The starting design is a nanobody set against a largely helical surface of a putative TetR-family transcriptional regulator from Mycobacteroides abscessus. Every structure and binding effect described here is a computed prediction, and none has been measured in an experiment.

Target sequence: MDDLLKAVCVEIQRRRAAEWAKLLNPVTTGSDVAADELATILARYVSDSCNAHSVTGKLARAHHALMVIAQHRPVLHLSLAEENREHVRLLREALQRMKASASHLDAVLVSKYLTGAVAEQLAIPDAGLAPQADITALLAALT

Starting nanobody sequence: DVQLVESGGGLVQPGGSLRLSCAASESISDIFLLAWYRQGPGEQRELVAVIFDSGSTGYADSVKGRFTISRDNAKNMVYLLMSNLRPEDTAVYYCNRLFPDPWGQGTQVTVSS

Computed backbone of the complex, before any changes:
Amino acid sequence: MDDLLKAVCVEIQRRRAAEWAKLLNPVTTGSDVAADELATILARYVSDSCNAHSVTGKLARAHHALMVIAQHRPVLHLSLAEENREHVRLLREALQRMKASASHLDAVLVSKYLTGAVAEQLAIPDAGLAPQADITALLAALT
Amino acid sequence: DVQLVESGGGLVQPGGSLRLSCAASESISDIFLLAWYRQGPGEQRELVAVIFDSGSTGYADSVKGRFTISRDNAKNMVYLLMSNLRPEDTAVYYCNRLFPDPWGQGTQVTVSS
């Protein structure tokens, strides 16, 4: 039983990692980026995650369901922790194209905002989320 | 949001076969993951088989090689073909998404001589 649930979790994580790679590939393989350009890219992730019909949105819903399940199924803790570490690592690489000295903590803060923004919008669709403005302010505070 | 109704259960002898059906009230073509669960007497509900929108499948070890999940997006149906049934497969079977959607009534499968 737990092995199937873990396999489902791993497959969702694999697909989410592929979506992150597609999103961030232009940043991590290209020239340095401006803060507002990176903010636009990250805001698109939040918007896509809130779109029930997009691949990113379907995966965001599945991920949040797994996080609820994990509260009662410790078998998922290691896989979810590993996914979070990789997500933070990729975000740090992207942030370093904006600011070479971007730290692990900078990436953690951006990651927590993105995760929270998606979770809030999934729970409260009419909450008036403003991801572009929020992320722009966050990235400005890092520079 | 989507309603899923299970059917096809019944009483079978050990070694027998059954095909469970799950009818969806709306299109399932965009549903990322559909699954069969089961709950035996005095047990917690457990995940048995999954099918992704890609067609990829997964099975609990206890049923691997004996059960086959499939989906027919044109008919809005999910199926569970169960073969070589054993008494421990006795349970109420449920079809659902990964999310904590409301559960249907399920369909009873009883494997007994």

Residues are numbered sequentially along each chain, so the nanobody's numbers follow no antibody numbering scheme.

In CDR1, the binder's D30 makes a backbone hydrogen bond to target K58, and F32 rests against target I12, R15, L59 and A62. In CDR2, V50 touches target L4 and V8, F52 lies on target V8 and E11, and D53 forms a salt bridge with target R15. In CDR3, L98 meets target A62, and F99 covers target R61, A62 and A65. The framework also takes part, with E46 against target M1, L47 against target L4, and D61 near the like-charged target D3.

All replacements are in the binder. Each variant is built on and compared with the best design so far, called the reference.

## Variant 1: F32->V/G58->L

When you put F32->V/G58->L into the binder, predicted affinity for the target rises. In CDR1, the smaller V32 keeps target I12 and picks up K58, giving up R15, L59 and A62. In CDR2, glycine only grazed target L4, whereas leucine lies against L4, A7 and V8. Covering that nonpolar patch is a plausible source of the gain, although the two replacements cannot be judged separately. This variant becomes the reference.

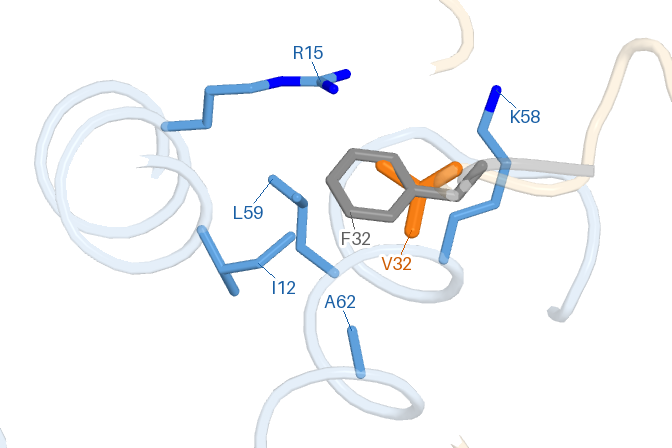
F32->V near target I12, R15, K58, L59 and A62, with the old side chain in gray, the new one in orange and target residues in blue. Only one of the repeated predictions is pictured each time, with dashes for its possible hydrogen bonds; only those that persist from model to model count as bonds in the text.

## Variant 2: D30->T/L98->T

Annotation for D30->T/L98->T: predicted to reduce affinity. The binder's D30 has a hydrogen bond to target H53 and a salt bridge with K58, while neutral threonine merely rests against A52 and H53. In CDR3, L98 lies on target A62, A65 and L66, but the shorter, more polar T98 finds no lasting contact. Binder V50 also loses target L4. Either replacement could account for the drop, and neither is kept.

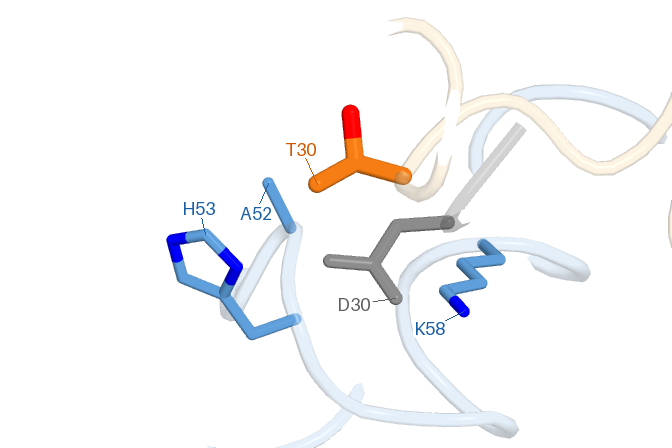
D30->T beside target A52, H53 and K58.

## Variant 3: L58->W/Y59->V

Set against the reference, L58->W/Y59->V is expected to bind far more weakly. In the reference, binder L58 covers target L4, A7 and V8, while binder Y59 only brushes L4. The variant has no reliable predicted pose, so there are no new contacts to interpret. Tryptophan may be too bulky for the space leucine occupies, but this pair alone cannot establish that. The reference stays.

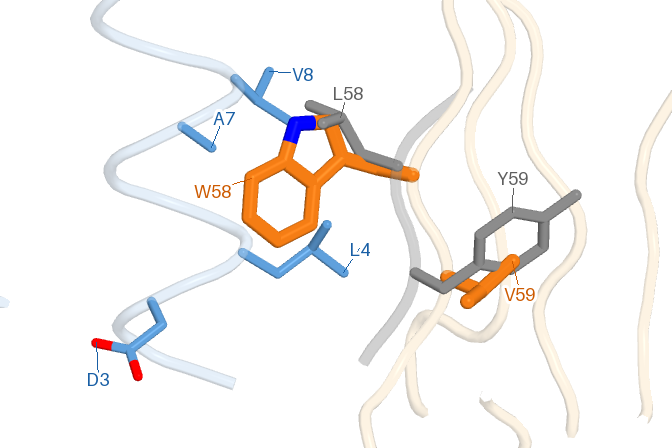
L58->W/Y59->V with target D3, L4, A7 and V8.

## Variant 4: D30->E/R97->Q

The verdict on D30->E/R97->Q is essentially unchanged predicted binding. Glutamate preserves the negative charge and the salt bridge with target K58, and it still touches H53, though without the hydrogen bond. Position 97 in CDR3 has no persistent target contact as either arginine or glutamine. The binder seems to tolerate a longer acid at position 30, but the pair is not carried forward.

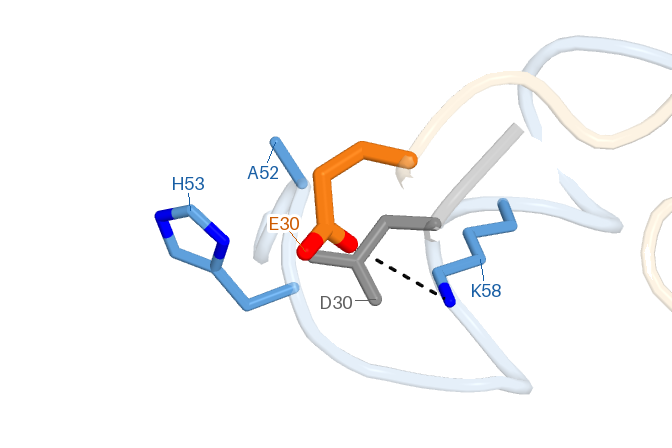
D30->E near target A52, H53 and K58.

## Variant 5: L98->V

With L98->V in the binder, predicted affinity falls. Leucine reaches target A62, A65 and L66, whereas valine, one carbon shorter, holds none of them. Since valine is also nonpolar, reach appears to matter here as well as hydrophobicity. Shortening this side chain may likewise explain at least part of the loss in variant 2. L98 stays.

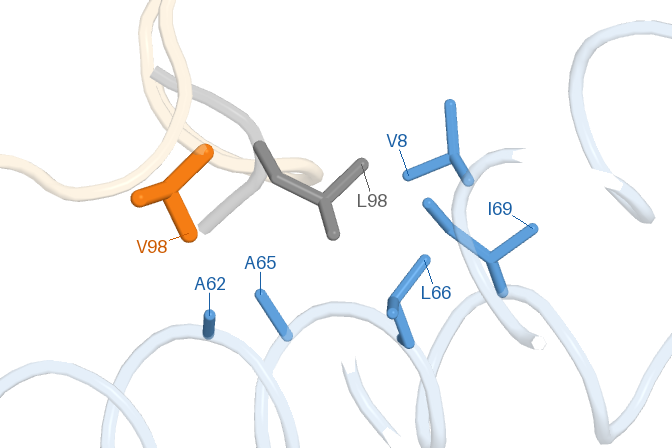
L98->V with target V8, A62, A65, L66 and I69.

## Variant 6: D53->T/D101->S

Annotation for D53->T/D101->S: strongly affinity-reducing in the prediction. The binder's D53 forms salt bridges with both target R15 and K58, while threonine makes no stable contact. Position 101 in CDR3 has no steady partner before or after.

The rest of CDR2 shifts too. Binder F52 and S54 pick up target R15, but F52 loses V8, and binder V50 and L58 lose L4. Removing the acid between two positive side chains is the likelier cause, although D101->S could contribute indirectly. Both aspartates are retained.

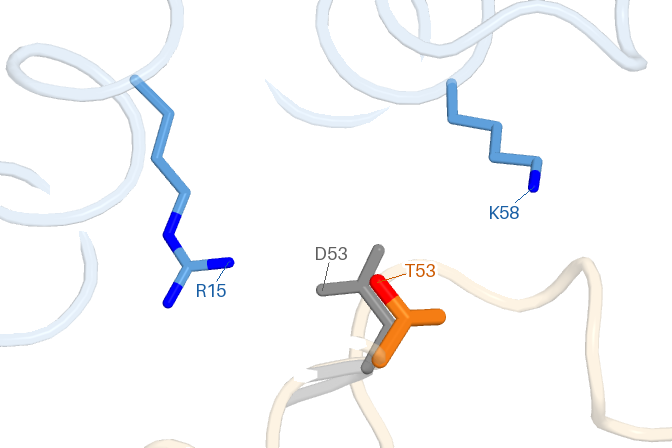
D53->T beside target R15 and K58.

## Variant 7: V50->I/Y59->M

Compared with the reference, V50->I/Y59->M is predicted to bind more weakly. Isoleucine touches target L4 and V8 just as valine does, and methionine skims L4 just as tyrosine does. The contacts do not explain the loss, and the reference is unchanged.

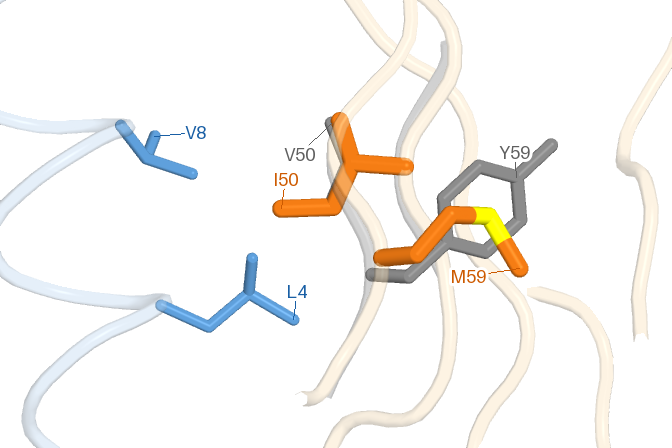
V50->I/Y59->M near target L4 and V8.

## Variant 8: Y59->V

The verdict on Y59->V is about the same predicted binding. Both side chains make only glancing contact with target L4, and binder V50 slips away from L4 at no evident cost. Because this replacement is tolerated alone, the large loss in variant 3 probably comes from tryptophan at binder position 58, by itself or in combination. The reference keeps Y59.

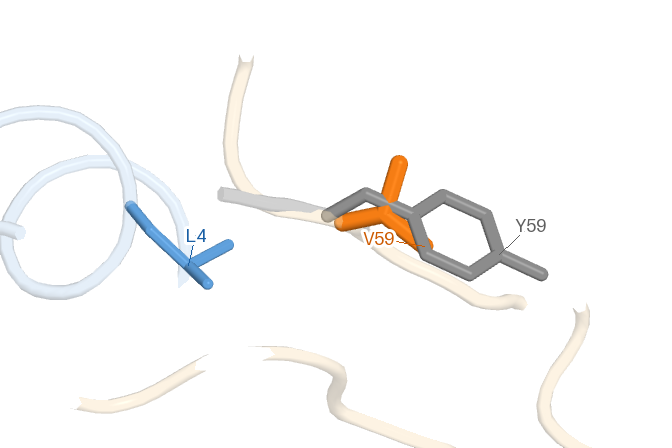
Y59->V beside target L4.

## Variant 9: L58->M/Y59->I

When you put L58->M/Y59->I into the binder, predicted affinity roughly holds. Methionine covers target L4, A7 and V8 as leucine does and extends to E11, while isoleucine remains at the fringe of L4. A flexible, medium-sized nonpolar side chain seems to suit binder position 58, though the extra reach brings no clear benefit in this pair. Neither replacement is adopted.

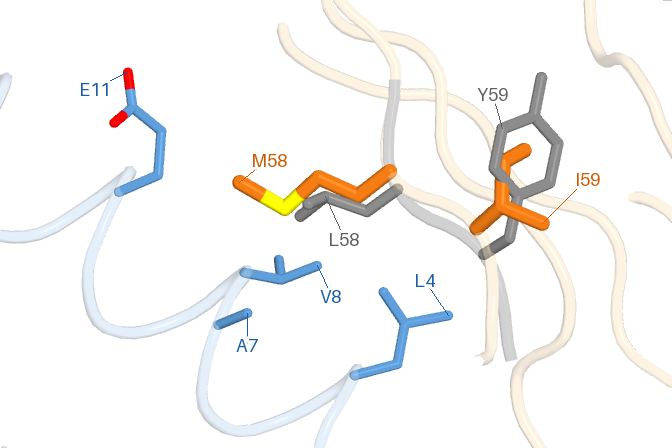
L58->M/Y59->I with target L4, A7, V8 and E11.

## Variant 10: S54->D

Annotation for S54->D: predicted to enhance affinity. Serine at this CDR2 position has no steady partner, whereas aspartate forms a salt bridge with target R15. Binder F52 now also lies against R15, and S56 hydrogen-bonds to it, while F52 loses target V8 and binder L58 loses L4.

Arginine's broad, positively charged end can engage several partners at once. A second acid beside binder D53 probably exploits this, outweighing the lost nonpolar contacts. This variant becomes the reference.

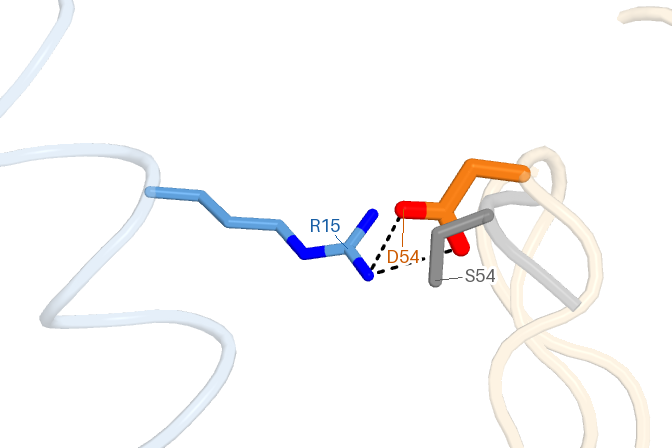
S54->D next to target R15.

## Variant 11: L98->S/F99->W

Relative to the reference, L98->S/F99->W is expected to bind much more weakly. The binder's L98, now lying on target A65, L66 and I69, gives way to a serine with no lasting contact. At position 99, tryptophan trades phenylalanine's hold on target A65 and V68 for L5, L66 and I69. The loss fits the earlier results with shorter side chains at position 98, though the tryptophan's own effect is unknown. Both replacements are dropped.

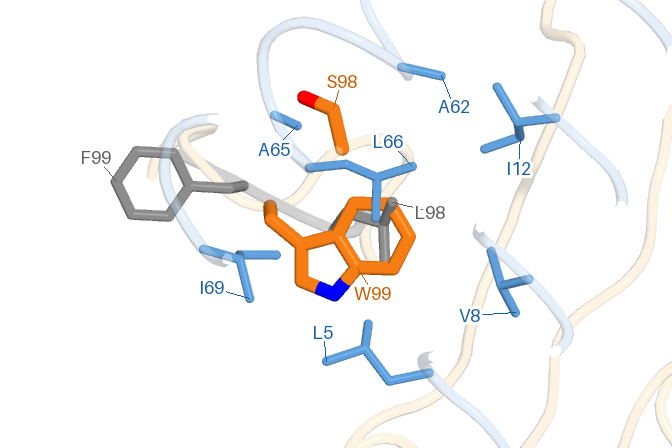
L98->S/F99->W with target L5, V8, I12, A62, A65, L66 and I69.

## Variant 12: F52->Q

The verdict on F52->Q is reduced predicted binding. Phenylalanine lies against target E11 and R15, and glutamine offers a hydrogen bond to R15 instead. Binder D54 and S56 both lose their bonds to that arginine, and new contacts from binder V32 to target A62 and binder L33 to target I12 do not make up the difference. The flat ring may help hold R15 where its polar partners can reach it. F52 stays.

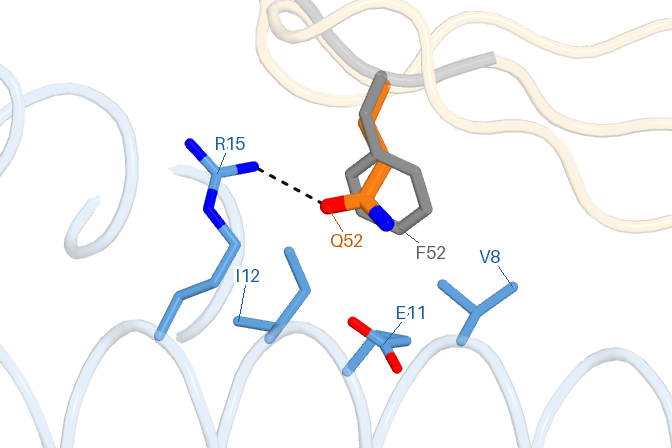
F52->Q near target V8, E11, I12 and R15.

## Variant 13: L33->F/F52->L

With L33->F/F52->L in the binder, predicted affinity falls sharply. In CDR1, L33 touches target V8, and phenylalanine adds I12 and A62. Binder L47 also gains target M1. Leucine at position 52, however, hardly reaches target E11 and R15. This agrees with a preference for the ring at 52, but crowding by F33 could also contribute. The reference stands.

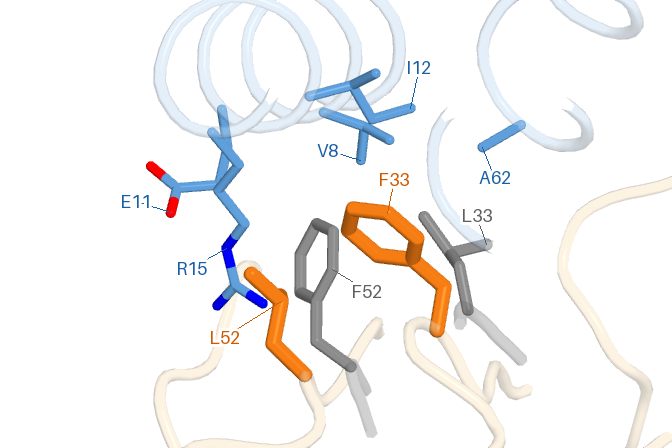
L33->F/F52->L with target V8, E11, I12, R15 and A62.

## Variant 14: S56->V/P100->G

Annotation for S56->V/P100->G: affinity-enhancing in the prediction. Valine gives up serine's hydrogen bond to target R15 and only grazes it, while position 100 in CDR3 has no steady contact in either form. Elsewhere, binder F52 gains target I12, F99 moves from target V68 to I69, and D30 loses its salt bridge with target K58.

The direct contacts do not account for the gain. Glycine might let CDR3 settle differently than rigid proline allows, but neither replacement is tested alone. This variant becomes the reference.

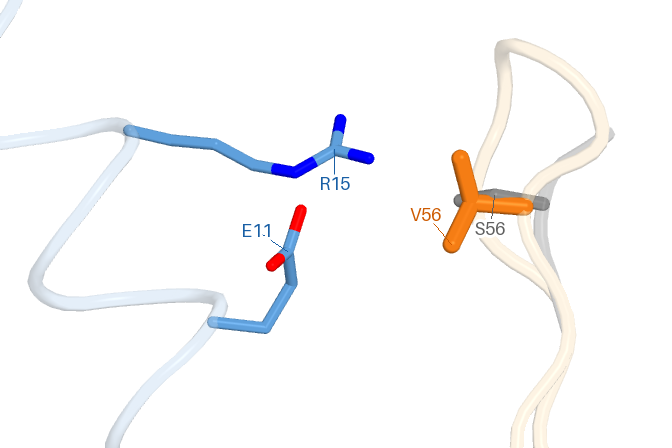
S56->V beside target E11 and R15.

## Variant 15: S29->G

The S29->G variant and the reference are predicted to bind about equally. In CDR1, serine is only just in touch with target K58, and glycine makes a backbone hydrogen bond to it. That bond brings no clear advantage, and S29 is kept.

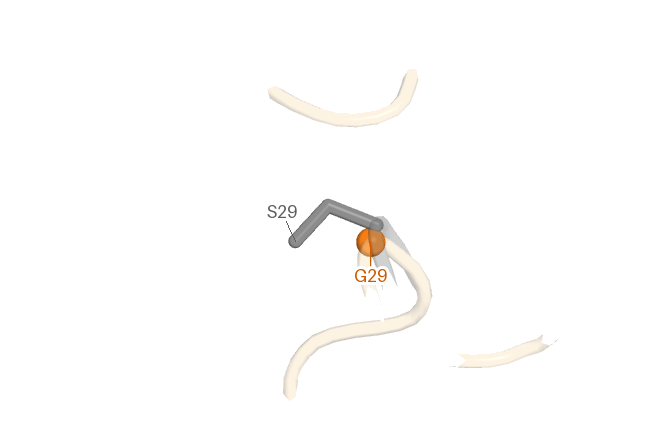
S29->G, with no target residue near enough to be drawn.

## The final design

The best design overall is variant 14, carrying F32->V/S54->D/S56->V/G58->L/P100->G. It is predicted to bind far better than the starting design, and its interface is modelled with confidence.

Final nanobody sequence: DVQLVESGGGLVQPGGSLRLSCAASESISDIVLLAWYRQGPGEQRELVAVIFDDGVTLYADSVKGRFTISRDNAKNMVYLLMSNLRPEDTAVYYCNRLFGDPWGQGTQVTVSS

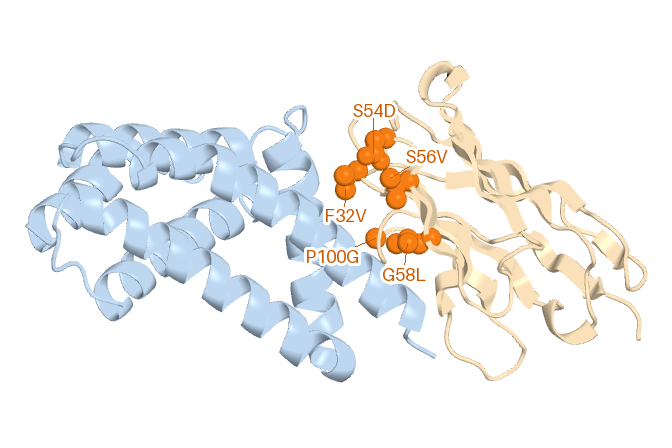
The whole final complex, with the target in pale blue, the binder in pale orange and side chains that differ from the start as orange spheres.

## What this target wants from a binder

Around target R15 and K58, the predictions favor negative charge supported by an aromatic ring. Binder D53 pairs with both residues, D54 adds a salt bridge with R15, and F52 lies across target E11, I12 and R15. Nearby, binder V32 rests on target K58 and D30 hydrogen-bonds to target H53, with glutamate apparently tolerated at position 30.

On the nonpolar helical surfaces, the predictions favor hydrophobic side chains of the right size. Binder L47, V50 and L58 together cover target L4, L5, A7 and V8, and methionine also seems acceptable at 58. Binder L98 reaches target A65 and L66, with F99 on I69. Binder V56 and G100 are favored as a pair, while position 59 appears fairly permissive.

The predictions argue against shortening binder L98, giving up the ring at 52 and, less directly, neutralizing D53 or placing tryptophan at 58. Binder D61 remains close to the like-charged target D3, and whether changing it would help is untested.